A histidine set in a strand, with proline-bearing loops nearby, marks the binding site on this target, the DUF4242 domain-containing protein from Rhodohalobacter sp. SW132. All structures and outcomes here are computed predictions, and real binding may differ.

Target: MPIYLPLKQYSNKKVPQNPKIYVMPKFVIERDLPGIHALNERDKKAAALNSYRAAKEIGPEIHWIHSYISKDKSHCVYVADNIDLVRKHADHADAPITNIFEIDYVLEITSSEGA

Starting minibinder: GLEDAAEAVEDIAEANEDALAEQGLELEDFTYYLIDEDEGEYIFKLINEDGVVLYFKADSDGDAESLSYDDYREYMRRR

This is the structural model for those sequences.
């Protein structure tokens, strides 16, 4: 069975050449967290796990991507279907949000291709 | 069952790998989520780190189809 799985045999429907794509809105959450830059490795791992678990508890409509840590602030990047899910995540993470920014696009060196 | 539905979703995603690659999307970067199961119908969400999402509906017989976000929203509203 694993060596013979022709997709065409099992579908009455042509497979789309361009599958339907949805791009989730992206948000950055800013928090004031005095001393955050000095976390030891164990506490960094715990914070990452906590962020992951908090987003997972809300459901599949929000995903933690990564966080940028500066001296006394964090800027945490999420994708979520709407801003209300981001605010709900803040309640789960037990740290107040200073600001939320919705990100329209990311500008990077590859954005200049074709110039 | 679920195993047949998951295999069908993998097969349809793999069949579109070239089309996805033309858009700069590598199928290996996607994580699978089973986000709904109701009476032998399954909704899968594939998502990468950029928040690019593919939705699929599959059944226990191993038939799968791509859903737009609007189709997904309509399906979830009716549950």
């Amino acid at each position: 069975m694993p060596i013979y799985l022709p997709l065409k045999q099992y579908s009455n429907k042509k497979v789309p050449q361009n599958p339907k794509i949805y791009v989730m809105p992206k948000f950055v959450i800013e928090r004031d967290l005095p001393g955050i830059h000095a976390l030891n490795e164990r506490d960094k791992k715990a914070a990452a796990l906590n962020s992951y678990r908090a987003a997972k508890e809300i459901g599949p409509e929000i995903h933690w991507i990564h966080s940028y840590i500066s001296k006394d602030k964090s800027h945490c990047v999420y994708v979520a279907d709407n801003i209300d899910l981001v605010r709900k995540h803040a309640d789960h993470a037990d740290a107040p949000i200073t600001n939320i920014f919705e990100i329209d696009y990311v500008l990077e060196i590859t954005s200049s291709e074709g110039a | 069952g679920l195993e047949d539905a998951a295999e069908a979703v993998e097969d349809i995603a793999e069949a579109n790998e070239d089309a996805l690659a033309e858009q700069g999307l590598e199928l290996e970067d996607f994580t699978y989520y089973l986000i709904d199961e109701d009476e032998g119908e399954y909704i899968f969400k594939l998502i990468n780190e950029d928040g690019v999402v593919l939705y699929f509906k599959a059944d226990s017989d191993g038939d799968a189809e791509s859903l737009s976000y609007d189709d997904y929203r309509e399906y979830m509203r009716r549950r």

Initially, the binder's third strand pairs with the target backbone at Y22 and M24. Its first helix touches target P19, and its first two strands meet target P60 and H63. Each trial changes the incumbent, the best design so far.

Problem 1. How does N16Y/S66N, in the first helix and fourth strand, compare with the start?

Solution. It is superior by the score and becomes the incumbent. Binder N16 touched only target P19, while the broader tyrosine covers Q17, N18 and P19. Binder N66 keeps serine's hydrogen bond to the target K20 backbone, adds one from its own backbone, and packs against K20. Either change could be responsible.

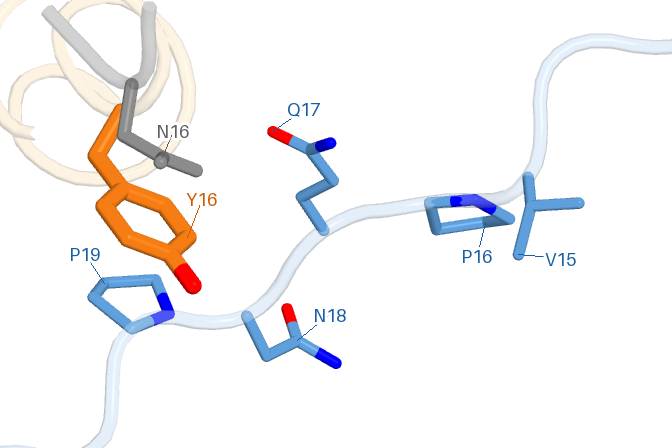
N16Y beside target Q17, N18 and P19, with the old side chain gray, the new one orange and target residues blue. Only one of the repeated predictions is pictured each time, with dashes for its possible hydrogen bonds; the description keeps to bonds found in a majority of the models.

Problem 2. What follows from L25M/K45L/Y55W/Y69F?

Solution. The design is far inferior. On the second strand, leucine touches target H63 but cannot make lysine's hydrogen bonds to H63 and the P60 backbone, a plausible cause. Binder W55 and F69 both lie against target Y22, though V53 loses that contact.

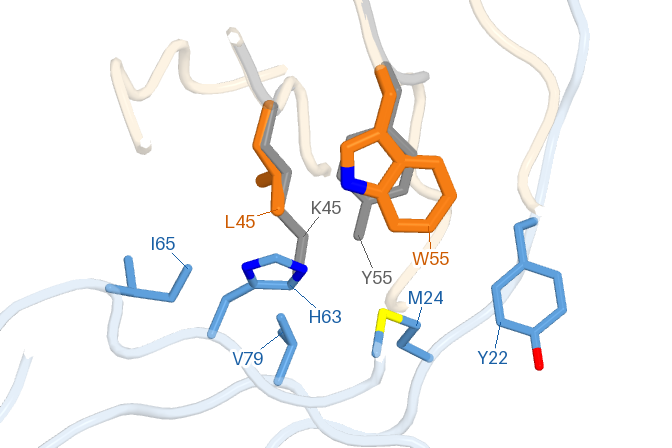
K45L and Y55W near target Y22 and H63, with the old binder overlaid on the new pose.

Problem 3. How does L2I/D50Y/N66L/S68A fare?

Solution. It is inferior by the score. Leucine, lacking a polar side chain, loses all of binder N66's contacts with target K20, and A68 only grazes that lysine. The binder shifts, perhaps because this attachment is gone.

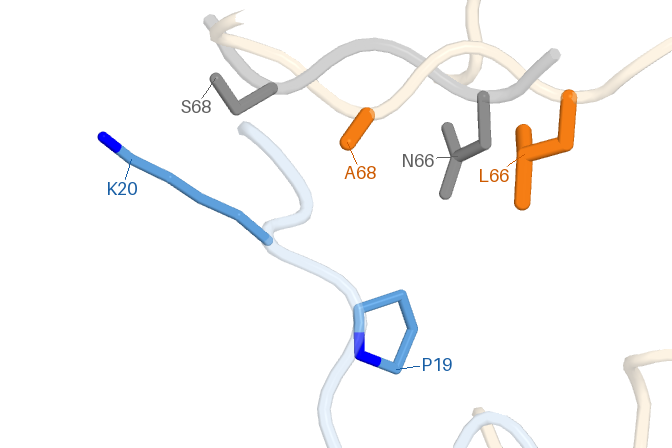
N66L and S68A near target P19 and K20.

Problem 4. What does L20Y/D50S do?

Solution. The result is inferior. In the first helix, tyrosine keeps leucine's contact with target P19 and adds hydrogen bonds to N18 and the Q17 backbone. However, the binder moves and its A19 leaves P19, so the larger ring may not fit the original arrangement.

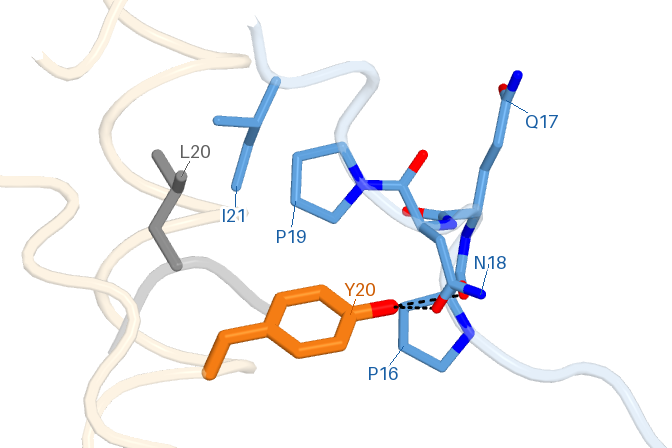
L20Y beside target Q17, N18 and P19.

Problem 5. Where does I35W/S68D stand?

Solution. It proves inferior to the incumbent. On the first strand, tryptophan extends isoleucine's contact with target P60 to E61, while binder D68 touches target K20 as serine did. These contacts do not explain the decline.

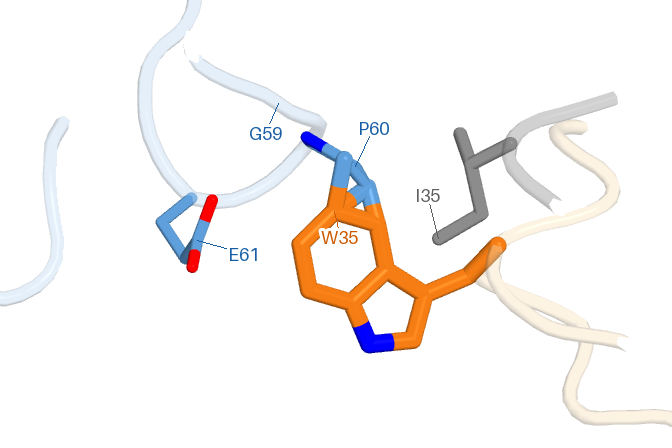
I35W beside target P60 and E61.

Problem 6. What is the effect of Y16T/V52M/L67F/D71R?

Solution. By the score, it is inferior. Small threonine touches target P16 instead of spanning Q17 to P19, and binder N66 loses the bond from its backbone to target K20. These losses may outweigh binder M52's closer packing against target I21.

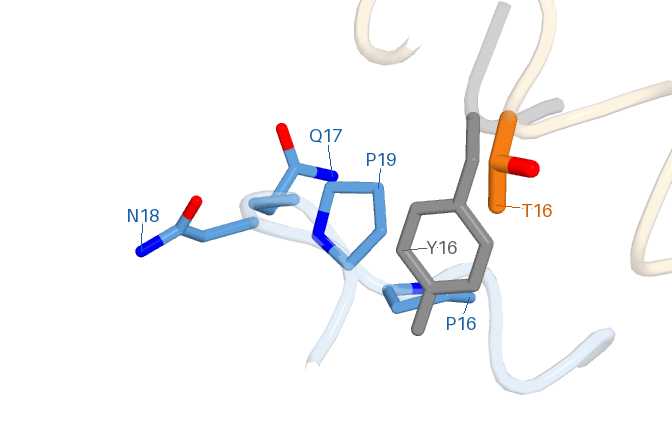
Y16T beside target P16 through P19.

Problem 7. How does E49R/V53A, in a loop and the third strand, perform?

Solution. This superior design becomes the incumbent. Binder E49 only brushed target I65, whereas the longer arginine hydrogen-bonds to H66. Alanine keeps the backbone pairing with target Y22 but gives up valine's packing on Y22 and M24, which binder Y55 and I47 respectively pick up. Arginine is the likelier contributor, though it is not tested alone.

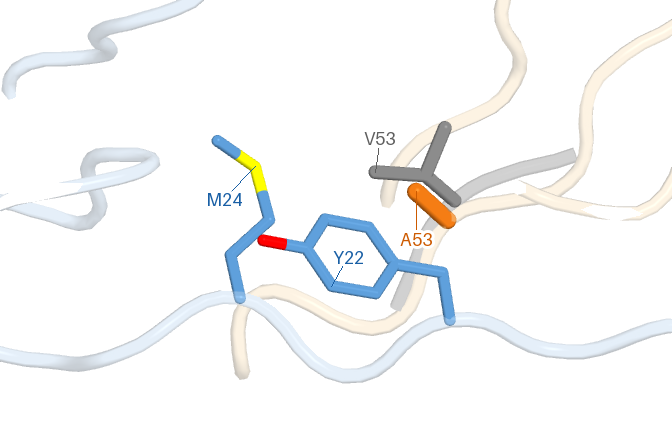
V53A beside target Y22 and M24.

Problem 8. What comes of I35V/K45Q, on the first two strands?

Solution. The score is about level, so the incumbent stays. Valine still touches target P60, and glutamine reproduces lysine's hydrogen bonds to H63 and the P60 backbone. Binder position 45 apparently needs no positive charge.

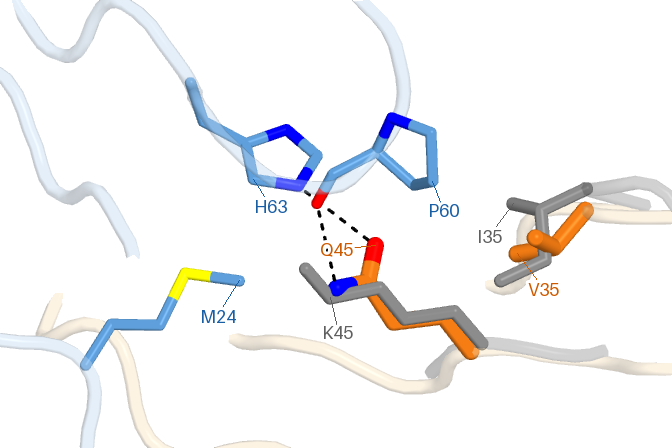
K45Q and I35V near target P60 and H63.

Problem 9. How does Y16I/A19M/L20Y/D63V compare?

Solution. It comes out inferior. Isoleucine retains only target P19 of the stretch tyrosine covered, and the enlarged binder residues 19 and 20 still touch that proline. Binder N66 also loses the bond from its backbone to target K20, suggesting that remodelling the helix disturbs the grip on this loop.

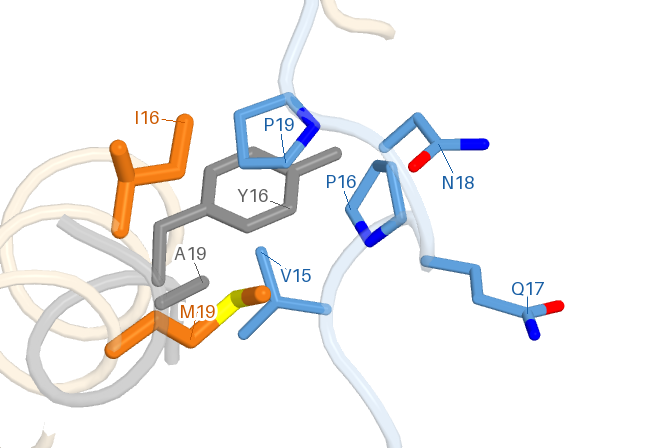
Y16I and A19M beside target Q17, N18 and P19.

Problem 10. What happens with D11H/S68Y?

Solution. The score marks it inferior. Tyrosine meets target K20 as the loop serine did, but the binder repositions, its Y16 leaving target P19 and its R49 losing the bond to target H66. The added bulk may be responsible.

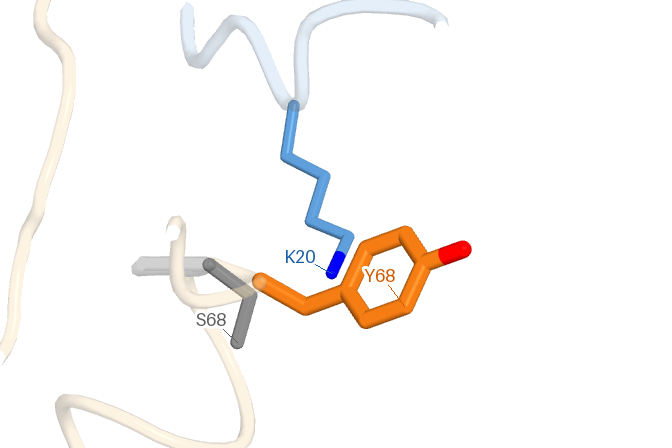
S68Y beside target K20.

Problem 11. What does A19S/G51A bring?

Solution. It is inferior by a wide margin. Serine still touches target P19. On the third strand, alanine keeps glycine's backbone pairing with target M24 and adds a methyl group against M24 and V79. Binder R49 loses its bond to target H66, so crowding may displace the adjoining loop.

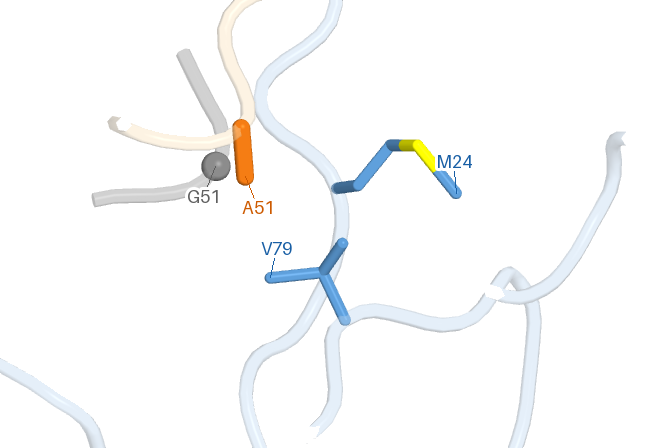
G51A beside target M24 and V79.

Problem 12. How does K45Q/G51N score?

Solution. It is far inferior. Asparagine sits against target M24 and V79, and binder R49 lets go of target H66. Binder Q45 bonds to target H63 but misses the P60 backbone. Since Q45 is tolerated in trial 8, suspicion falls on replacing glycine.

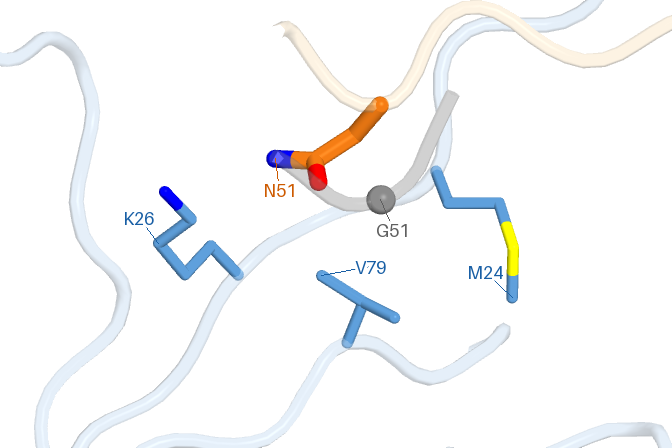
G51N near target M24, K26 and V79.

Problem 13. What results from the reversions R49E/N66S?

Solution. An inferior design results. Glutamate loses arginine's bond to target H66, and serine loses asparagine's bonds to target K20. This supports the value of the pair without separating their contributions.

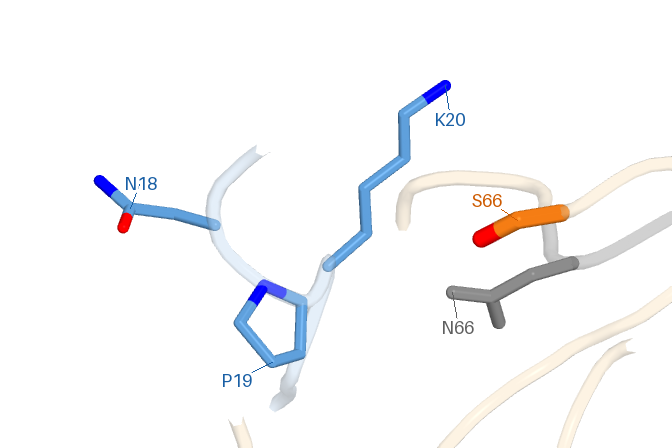
N66S near target P19 and K20.

Problem 14. Where does Y55W/D63G land?

Solution. It is inferior by the score. Tryptophan rests on target Y22 as tyrosine did, but binder Y69 loses a hydrogen bond to target D81. Binder position 63 makes no lasting contact either way, although flexible glycine could loosen the fourth strand.

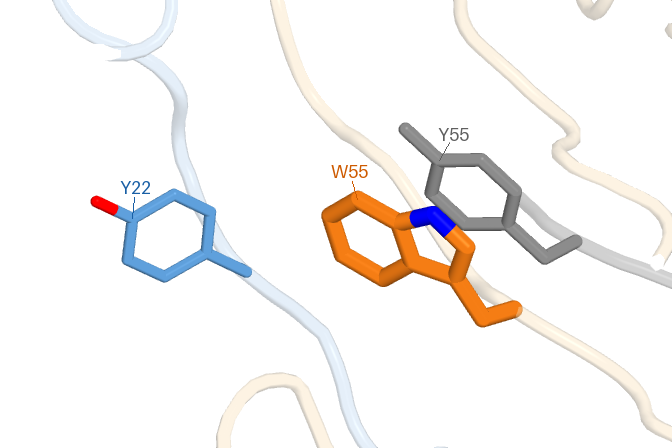
Y55W beside target Y22.

Problem 15. How does I12A/E26D/K45Q/A53V do?

Solution. It is superior and takes over as incumbent. Branched valine restores the packing on target Y22 and M24 that alanine lacked, while binder Y55 leaves Y22. Binder Q45 preserves lysine's bonds, and binder Y72 gains one to target E61. Binder positions 12 and 26 stay clear of the target. Valine plausibly helps, but no change is isolated.

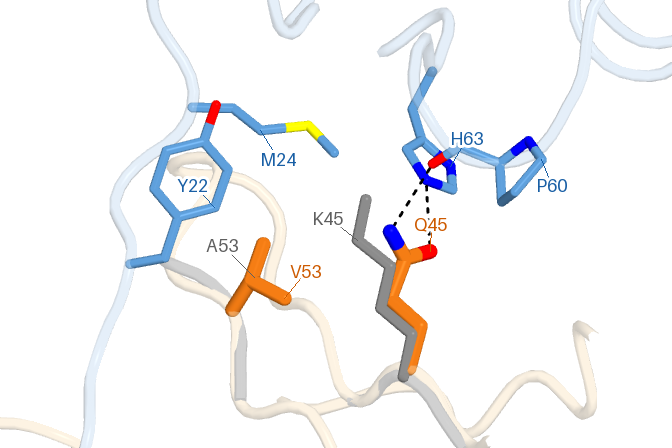
A53V and K45Q near target Y22, M24, P60 and H63.

Problem 16. What is the outcome of D50Y/G51N?

Solution. The design is far inferior by the score. Loop tyrosine only skims target V23. Asparagine adds a bond to the target M24 backbone and packs against M24 and V79, but binder I47 leaves M24 and R49 leaves target I65. Crowding at binder position 51 again seems likely.

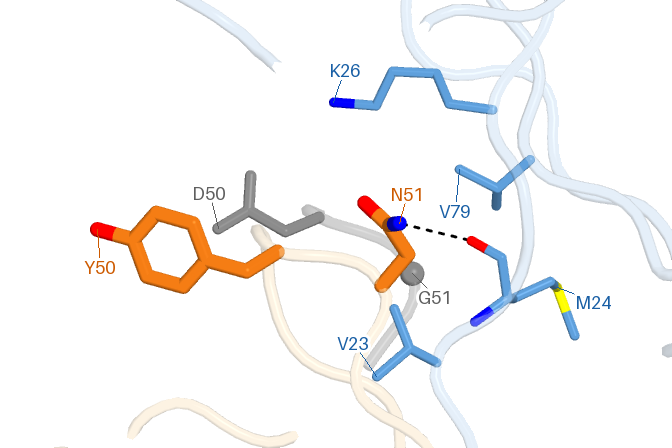
G51N and D50Y near target V23, M24, K26 and V79.

The best design comes from trial 15 and carries I12A/N16Y/E26D/K45Q/E49R/S66N. It is far superior to the start by the score, and its interface is predicted with confidence.

Final sequence: GLEDAAEAVEDAAEAYEDALAEQGLDLEDFTYYLIDEDEGEYIFQLINRDGVVLYFKADSDGDAENLSYDDYREYMRRR

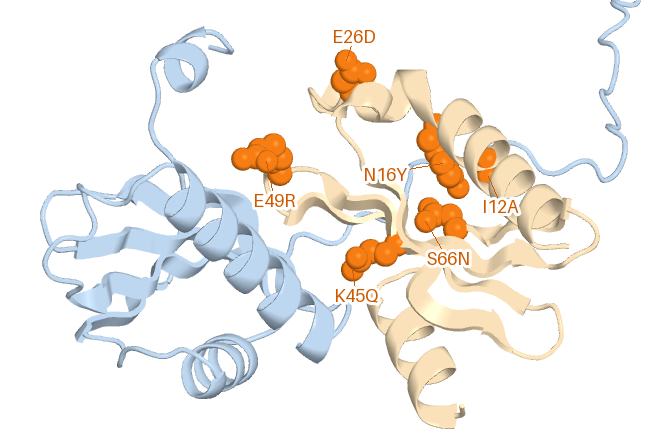
The final complex, with the target pale blue, the binder pale orange and side chains that differ from the start as orange spheres.

The predictions favor a binder strand paired with target Y22 and M24, with glycine at binder position 51 and a small hydrophobic residue, here valine, at 53. They favor tyrosine at binder 16 across target Q17 to P19, and asparagine at binder 66 against target K20. Binder 45 suits a hydrogen-bond donor, glutamine or lysine, for target P60 and H63, while arginine at binder 49 reaches target I65 and H66.

Above all, the predictions argue against a side chain at binder 51, since every trial adding one is far inferior. They also discourage leucine at binder 45 or 66 and larger aromatics at 20, 35, 55 and 68, although each is tested only alongside other changes.